Q: The target is a YciI family protein from Bacteroidota: MKQYLLLLKGKKELDYSPEQLQKRLEEYRTWVTTIEEHYVADNRLERIGAHISQKNEITTDGPFLEAKEIIAGFIIIKATNLDEAVTISNSSPLLNYFEIYVRPMVPND

The starting binder is an antibody Fv: VH: QVQLVESGGGLVKPGGSLRLSCAASGFTFSYYSMSWVRQAPGKGLEWVGRITDKLDGYTTDYAAPVKGRFTFSRDDSKNTLYLQMSSLKTEDTALYYCTTDNFTFFSLSNMKHYWGQGTLVTVSS VL: DIQMTQSPSSLSASVGDRVTITCRASQSVGRWFNWYQQKPGKAPKFLIYAVKRLQGGVPSRFRGSGSGTDFTLTISSLQPEDFATYYCQQEGVTTSTFGQGTKVEIK

Structure prediction before any mutation:
């Protein structure tokens, strides 16, 4: 099976209550269980970072980019094809909190 | 080097109060949910409760035997986890470990449990 | 709360033996199931997470398996450093629980 990178891009509503954050955590953990056979890896990313558009043109993507431009994390899944990877991703409760970009990964031989 | 160092244990009478601390170093404390786990002398491990990290809202959950008597808090600026115990009972006598907790968002592929060496709480007349 | 029942409570074994420890949950815990090793006077050591994934640095003679409510820790060839107490843990609901432990003693 081929691997797919799911990039999680924040939505405009980033200021969630503690109760909403607890629910997000619980929903995510439950969803990962339902896709266990496809799940490979995940990690969350810090909100602070940098964008380098060309040599010496560096923009830090700190709090000012938190609304729409934050890449909050990634998930790696395995699937037989892109259609299956999209179907798996579309079932995610994370869509209540993020937009998901599904990108096929080039295999390492 | 990751370190978790508990302190504040001691002898206390039933009905008393005690505050435990856990000083963390060697990792970014604010990104970790934290737990207390206790072990009575000669007995097994017992989960006491959890406090989640900032990203998960600093929510708390407690084991039934301690709910309403124990309160978790944390100070991320001091890399410190706290356990406030009140209305202590003899059955609360245990070695109390500070640990990281895997009940967290987006870190499932690299689950790590860091443990302290524990602080002894003795509740006796 | 979810009860975790380990079996056996203790066992005696020799170096080189295959050792099997079971843990039964009172309800399904999915992948949220772990194993720990604890030696006397020491903090517990995290061995296995997500039922079967070995923590870094854990020897390949340790194997986790199972699903739903029934889980097994197997040590394929017991070594002198493996004499310890082993605990299962669930974290599939908001409150976590450990099994009672299984003491593995030298015969």
């Amino acid at each position: 099976m081929k691997q797919y990178l799911l990039l999680l891009k924040g939505k405009k509503e980033l200021d969630y209550s503690p109760e909403q954050l607890q629910k997000r955590l619980e929903e995510y953990r439950t969803w990962v269980t339902t896709i266990e056979e496809h799940y490979v890896a995940d990690n969350r990313l810090e909100r602070i970072g940098a964008h380098i558009s060309q040599k010496n043109e560096i923009t830090t993507d700190g709090p000012f980019l938190e609304a729409k431009e934050i890449i909050a994390g990634f998930i790696i899944i395995k699937a037989t094809n892109l259609d299956e990877a999209v179907t798996i991703s579309n079932s995610s409760p994370l869509l209540n909190y993020f937009e998901i970009y599904v990108r096929p990964m080039v295999p390492n031989d | 080097q990751v370190q978790l160092v508990e302190s504040g244990g001691g002898l206390v009478k039933p009905g008393g109060s005690l505050r435990l601390s856990c000083a963390a170093s060697g990792f970014t404390f604010s990104y970790y949910s934290m737990s207390w786990v206790r072990q009575a002398p000669g007995k097994g491990l017992e989960w006491v409760g959890r406090i989640t990290d900032k990203l998960d809202g600093y929510t708390t959950d407690y084991a039934a035997p301690v709910k309403g008597r124990f309160t978790f808090s944390r100070d991320d600026s001091k890399n410190t986890l706290y356990l406030q115990m009140s209305s202590l009972k003899t059955e609360d006598t245990a070695l109390y470990y500070c640990t990281t907790d895997n009940f967290t968002f987006f870190s499932l592929s690299n689950m790590k449990h860091y443990w302290g060496q524990g602080t002894l709480v003795t509740v006796s007349s | 709360d979810i009860q975790m029942t380990q079996s056996p409570s203790s066992l005696s074994a020799s170096v080189g033996d295959r050792v099997t420890i079971t843990c039964r949950a009172s309800q399904s815990v999915g992948r949220w199931f772990n194993w720990y090793q604890q030696k006397p006077g020491k903090a517990p050591k995290f061995l296995i997470y997500a039922v079967k994934r070995l923590q870094g640095g854990v020897p390949s003679r340790f194997r986790g398996s199972g699903s739903g409510t029934d889980f097994t820790l197997t040590i394929s060839s017991l070594q002198p450093e493996d004499f310890a107490t082993y605990y299962c843990q669930q974290e599939g609901v908001t409150t976590s629980t450990f099994g009672q432990g299984t003491k593995v003693e030298i015969k």

How does it sit on the target?

A: The structures and binding changes here are all computed predictions, not lab measurements. Numbering is sequential along each chain; H: and L: mark the heavy and light chains, and target residues have no prefix.

CDR-H3 lies between a target helix and strand. H:F105 rests against R24, L25, Y28, L94 and F98, while H:F106 reaches L8, Y28 and I75 and pairs its backbone with R44. H:L108 and H:S109 hydrogen-bond to D42. Around them, H:D53 forms a salt bridge with R44, and L:R31 with E36.

Q: What happens to binding with T to P at position H:104 and F to W at position H:106?

A: It is predicted to deteriorate, so the start remains the working design. H:104 hardly meets the target either way. Tryptophan loses contacts with L8 and I75 and the backbone bond to R44. It may be too bulky, or proline may distort the loop.

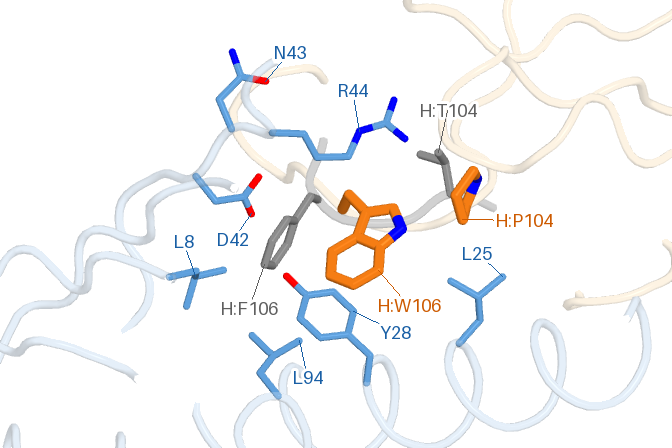
H:104 T to P and H:106 F to W near L8, Y28 and R44, with old side chains gray, new ones orange and target residues blue. Each close-up shows one of several predicted models, with close polar atoms joined by dashes; the description keeps to bonds found in a majority of the models.

Q: Before I order L to R at position H:55, does it hurt binding?

A: No, it is predicted to be essentially neutral, and is not kept. In CDR-H2, arginine still lies against R44 and trades a backbone bond to R24 for bonds to the L45 and A72 backbones. Repulsion from R44 may cancel any benefit.

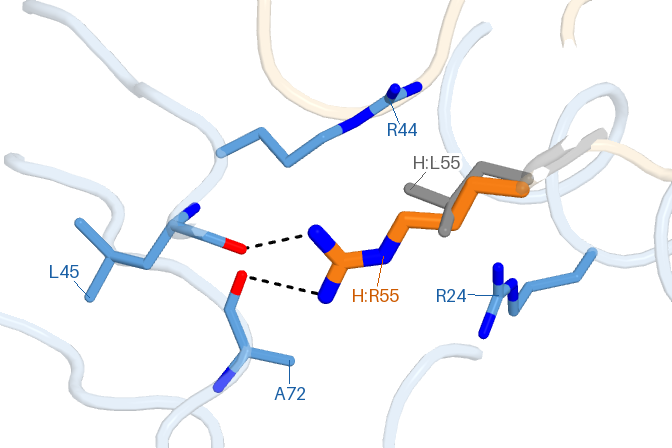
H:55 L to R, with R24, R44, L45 and A72.

Q: Would S to Y at position H:107 raise or lower binding?

A: Neither, by prediction, so serine stays. Both residues only graze D42, N43 and R44, so the ring apparently finds little to hold.

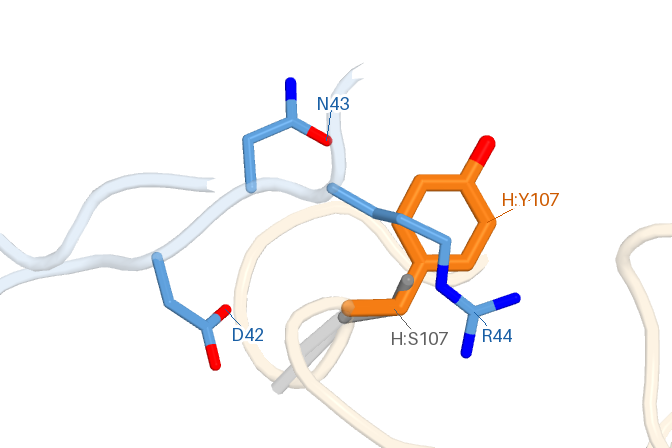
H:107 S to Y beside D42, N43 and R44.

Q: Which binds more tightly, the working design or one with L to E at position H:55?

A: The glutamate variant is predicted to, and it becomes the working design. It preserves leucine's contacts and adds salt bridges to R24 and R47. A negative charge plausibly suits this arginine-rich patch.

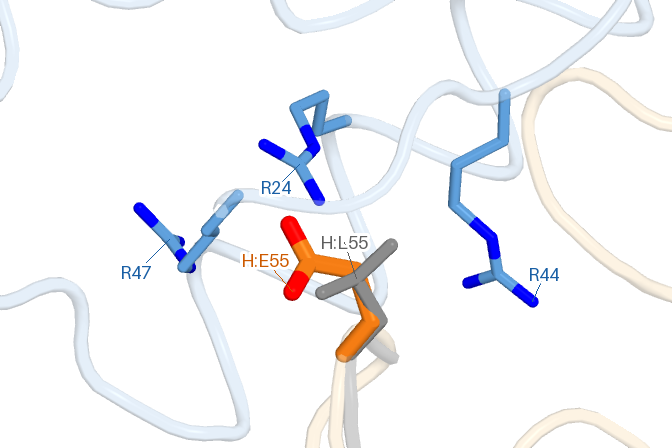
H:55 L to E among R24, R44 and R47.

Q: I'm thinking about D to T at position H:56 with F to L at position H:106. Worth it?

A: Probably, yes. A gain is predicted, and both carry forward. H:56 touches L25 either way. Leucine gives up N43, G73 and L94 but holds L8, Y28, I75 and the R44 backbone bond. A smaller hydrophobic group may fit more easily, or removing a charge beside L25 may help; neither mutation can take sole credit.

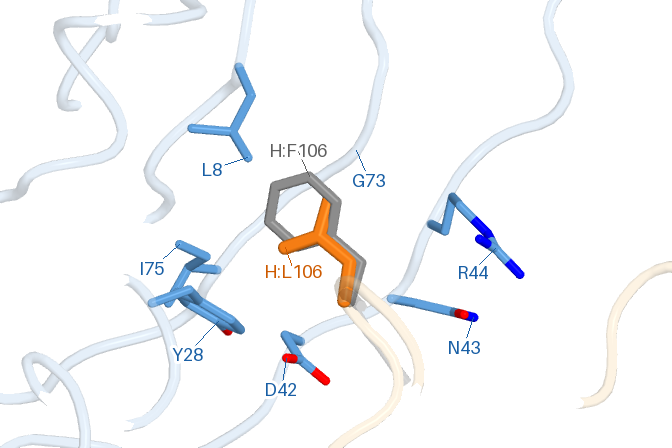
H:106 F to L, with L8, Y28, R44 and I75.

Q: What happens with S to D at position H:109 and V to I at position L:93?

A: Predicted binding stays level, and neither is kept. Aspartate exchanges serine's contacts with A41 and D42 for a hydrogen bond to Y39, while isoleucine in CDR-L3 newly reaches E26. The gains may offset the losses.

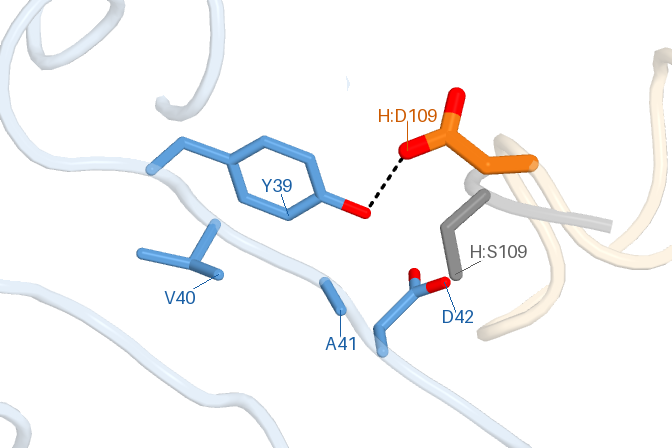
H:109 S to D near Y39, A41 and D42.

Q: Does L to N at position H:108 hurt binding?

A: No, it is modelled as neutral, and leucine stays. Asparagine loses the packing against Y28, V32 and D42 but retains the backbone bond to D42, suggesting that this packing is dispensable.

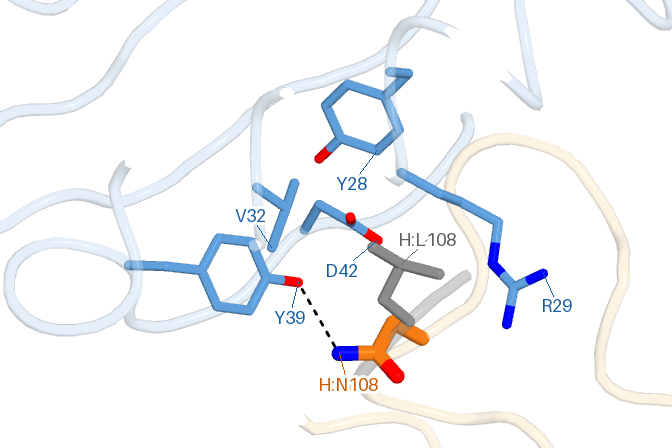
H:108 L to N, with Y28, V32 and D42.

Q: Would F to S at position H:105 with S to I at position H:107 raise or lower binding?

A: Lower it sharply, according to the prediction, so both are dropped. Serine cannot fill the ring's place among L25, Y28, L94 and F98, and several CDR-H2 contacts go too. H:107 still only brushes D42, making the missing ring the likelier cause.

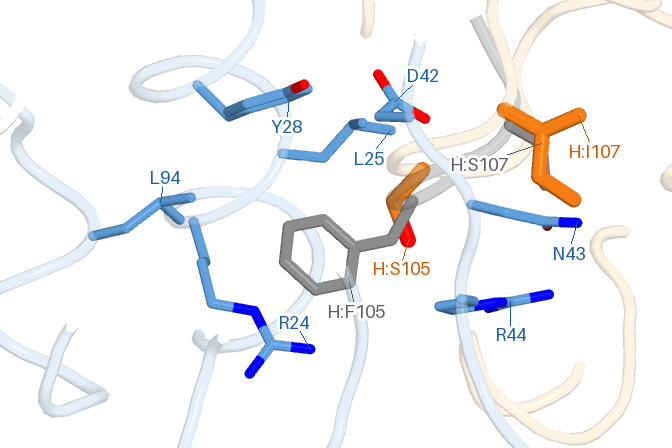
H:105 F to S and H:107 S to I near L25, Y28, D42 and L94.

Q: Which binds more tightly, the working design or one with Y to K at position H:31 and L to F at position H:106?

A: The working design is predicted to, and it stands. Lysine in CDR-H1 replaces a hydrogen bond to E46 with a salt bridge. Phenylalanine touches more of the target but loses the backbone pairing with R44, and H:S109 loses its backbone bond to D42. Poorer alignment along the strand may outweigh the additions.

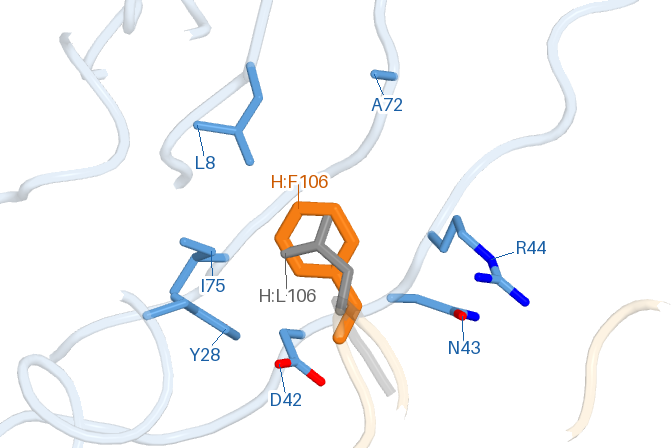
H:106 L to F, with L8, Y28, R44 and I75.

Q: Is L to K at position H:106 with S to L at position H:109 worth it?

A: Probably not; binding is predicted to fall steeply, and neither is kept. Lysine holds the R44 backbone bond but loses all of leucine's packing, as might be expected of a charge at a hydrophobic site. H:L109 touches Y39 and A41 but loses the bonds to D42, which may add to the cost.

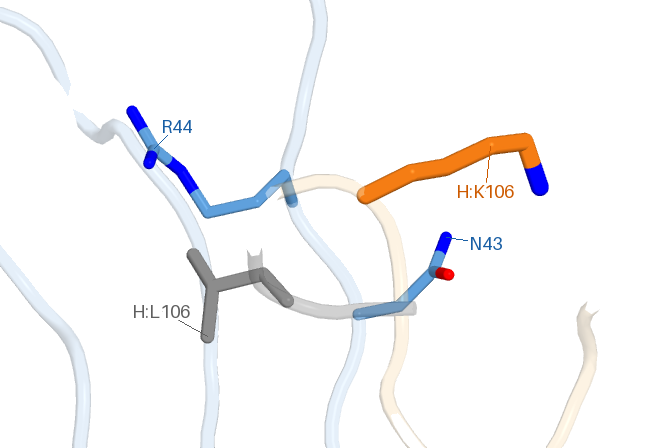
H:106 L to K beside N43 and R44, with the old binder overlaid on the new pose.

Q: What happens with F to N at position H:103?

A: Binding is expected to stay level, so phenylalanine remains. Its ring lies against Q22, L25 and R29. Asparagine still touches L25 and hydrogen-bonds to R29, apparently a fair exchange on this partly polar helix face.

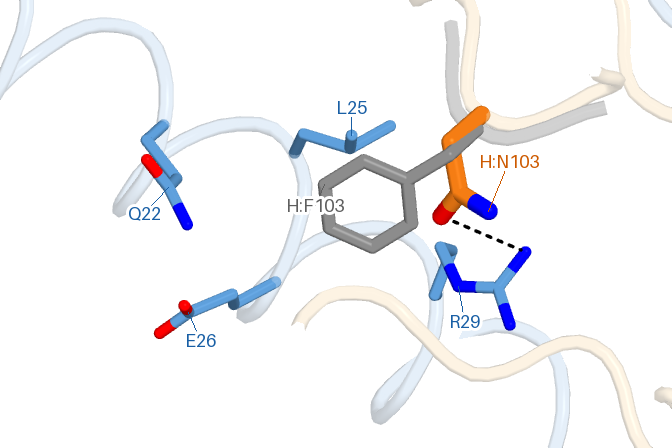
H:103 F to N, with Q22, L25, E26 and R29.

Q: Before I order F to Q at position H:105, does it hurt?

A: Yes, predicted binding suffers badly, and the mutation is dropped. Glutamine loses all the ring's packing and merely skims R44, while H:E55 lets go of R24. As a lone mutation, it points to H:F105 as a hydrophobic anchor.

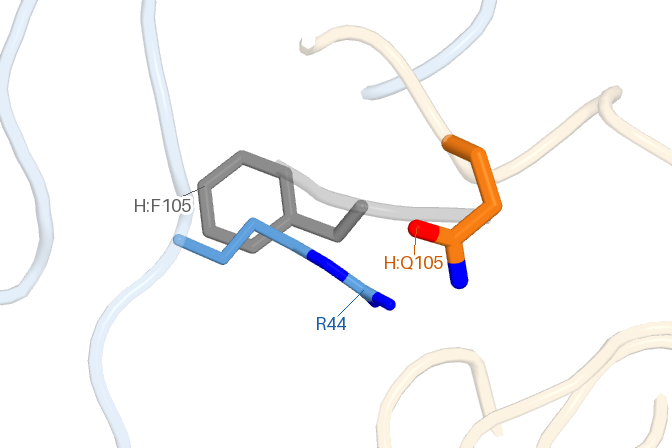
H:105 F to Q near R44, with the old binder overlaid on the new pose.

Q: Would L to W at position H:108 raise or lower binding?

A: Neither, the prediction says, and leucine stays. Tryptophan leaves Y28, V32 and D42 to contact and hydrogen-bond with N43. Taken with the asparagine result, this suggests a tolerant position.

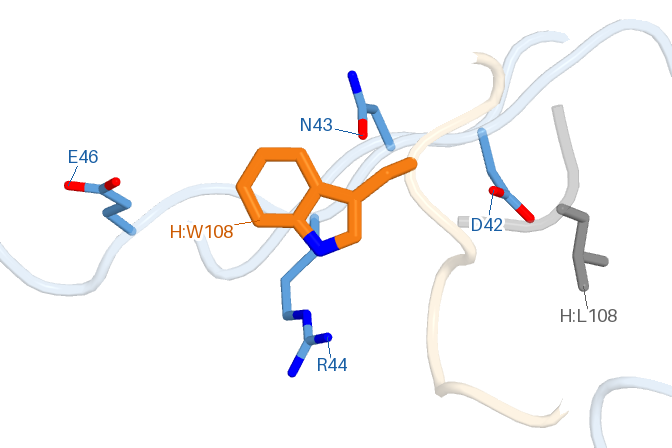
H:108 L to W near D42 and N43, with the old binder overlaid on the new pose.

Q: Which binds more tightly, the working design or one with G to L at position H:57 and L to F at position H:106?

A: The working design, by a wide predicted margin, so it stands. H:L57 settles against P18 and L21, which glycine hardly reaches, and H:F106 adds contacts including L94 and F98 while losing I75. However, H:E55 loses R24 and H:T56 loses L25. Replacing the flexible glycine may displace CDR-H2, though the pair leaves the cause uncertain.

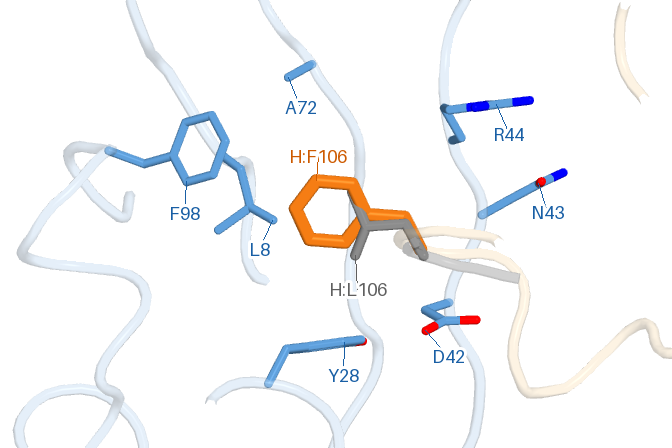
H:106 L to F, with L8, Y28, R44 and F98.

Q: How about Y to L at position H:31? Worth it?

A: Not for binding; no change is expected, and tyrosine stays. Leucine keeps the backbone bond to R44 and the packing against E46, so tyrosine's hydrogen bond to E46 seems dispensable.

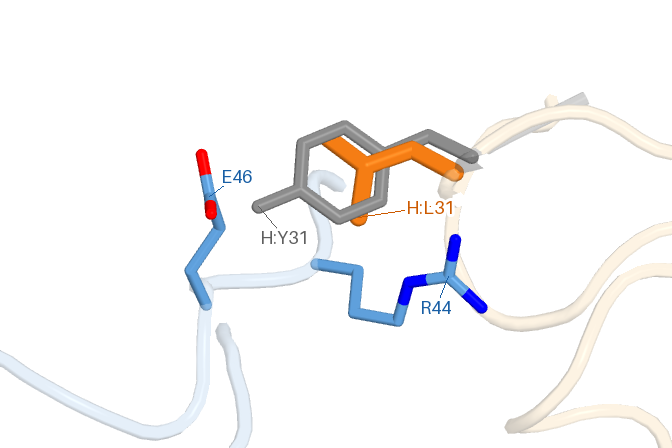
H:31 Y to L beside R44 and E46.

Q: What happens with T to A at position H:59 and S to T at position H:109?

A: Computed binding holds level, and neither is kept. Alanine loses P18 and a hydrogen bond to Q22. Threonine retains a hydroxyl and the bonds to D42 while adding contact with Y39, which may compensate.

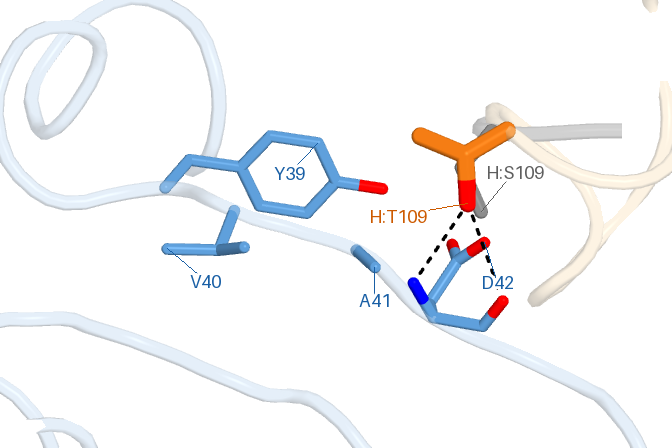
H:109 S to T, with Y39, A41 and D42.

Q: Does S to W at position H:33 with T to N at position H:56 hurt binding?

A: No, it is predicted to help, and both carry forward. Serine has no lasting target contact, whereas tryptophan reaches L25, and H:56 shifts from L25 to L21. Together they may cover the helix's hydrophobic face better, though their shares are unknown. Nearby, H:E55 gains a salt bridge to R44 but loses its backbone bond to R24.

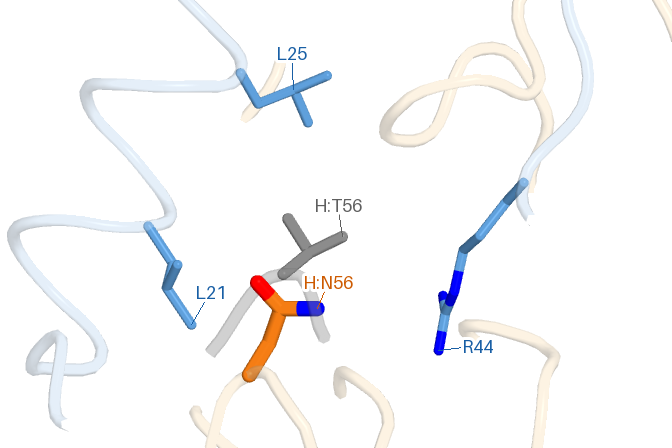
H:56 T to N near L21, L25 and R44.

Q: Which design comes out best overall?

A: The one carrying H:W33, H:E55, H:N56 and H:L106: VH: QVQLVESGGGLVKPGGSLRLSCAASGFTFSYYWMSWVRQAPGKGLEWVGRITDKENGYTTDYAAPVKGRFTFSRDDSKNTLYLQMSSLKTEDTALYYCTTDNFTFLSLSNMKHYWGQGTLVTVSS VL: DIQMTQSPSSLSASVGDRVTITCRASQSVGRWFNWYQQKPGKAPKFLIYAVKRLQGGVPSRFRGSGSGTDFTLTISSLQPEDFATYYCQQEGVTTSTFGQGTKVEIK

It is predicted to bind far better than the start, and its interface is modelled with confidence.

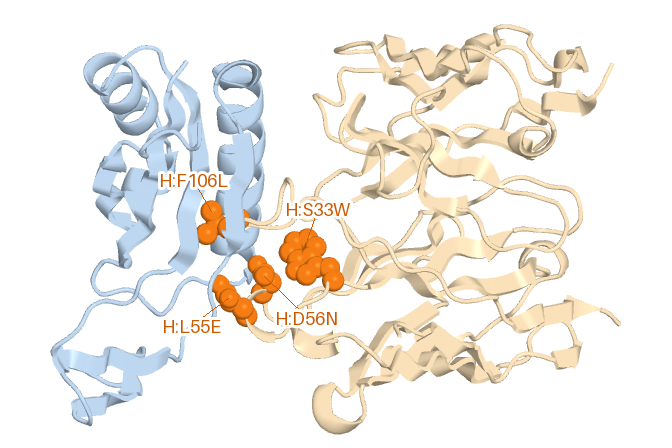
The final complex, with the target pale blue, the binder pale orange and side chains that differ from the start as orange spheres.

Q: What does this target want from a binder?

A: The predictions favor a hydrophobic core in CDR-H3: phenylalanine at H:105 against L25, Y28, L94 and F98, and leucine at H:106 against L8, Y28 and I75, with backbone bonds along D42 to R44. The case for leucine is less direct, since H:106 only changes alongside other positions. They also favor glutamate at H:55 facing the arginines and, as a pair, H:W33 and H:N56 over L25 and L21.

Positions H:31, H:103, H:107 and H:108 tolerate the single mutations tried, without predicted gain. The clearest thing to avoid is a polar residue at H:105. Paired mutations also caution against lysine or an aromatic ring at H:106, proline at H:104 and bulk at H:57. Extra contacts seem to count for little when they cost the core packing or the bonds around it.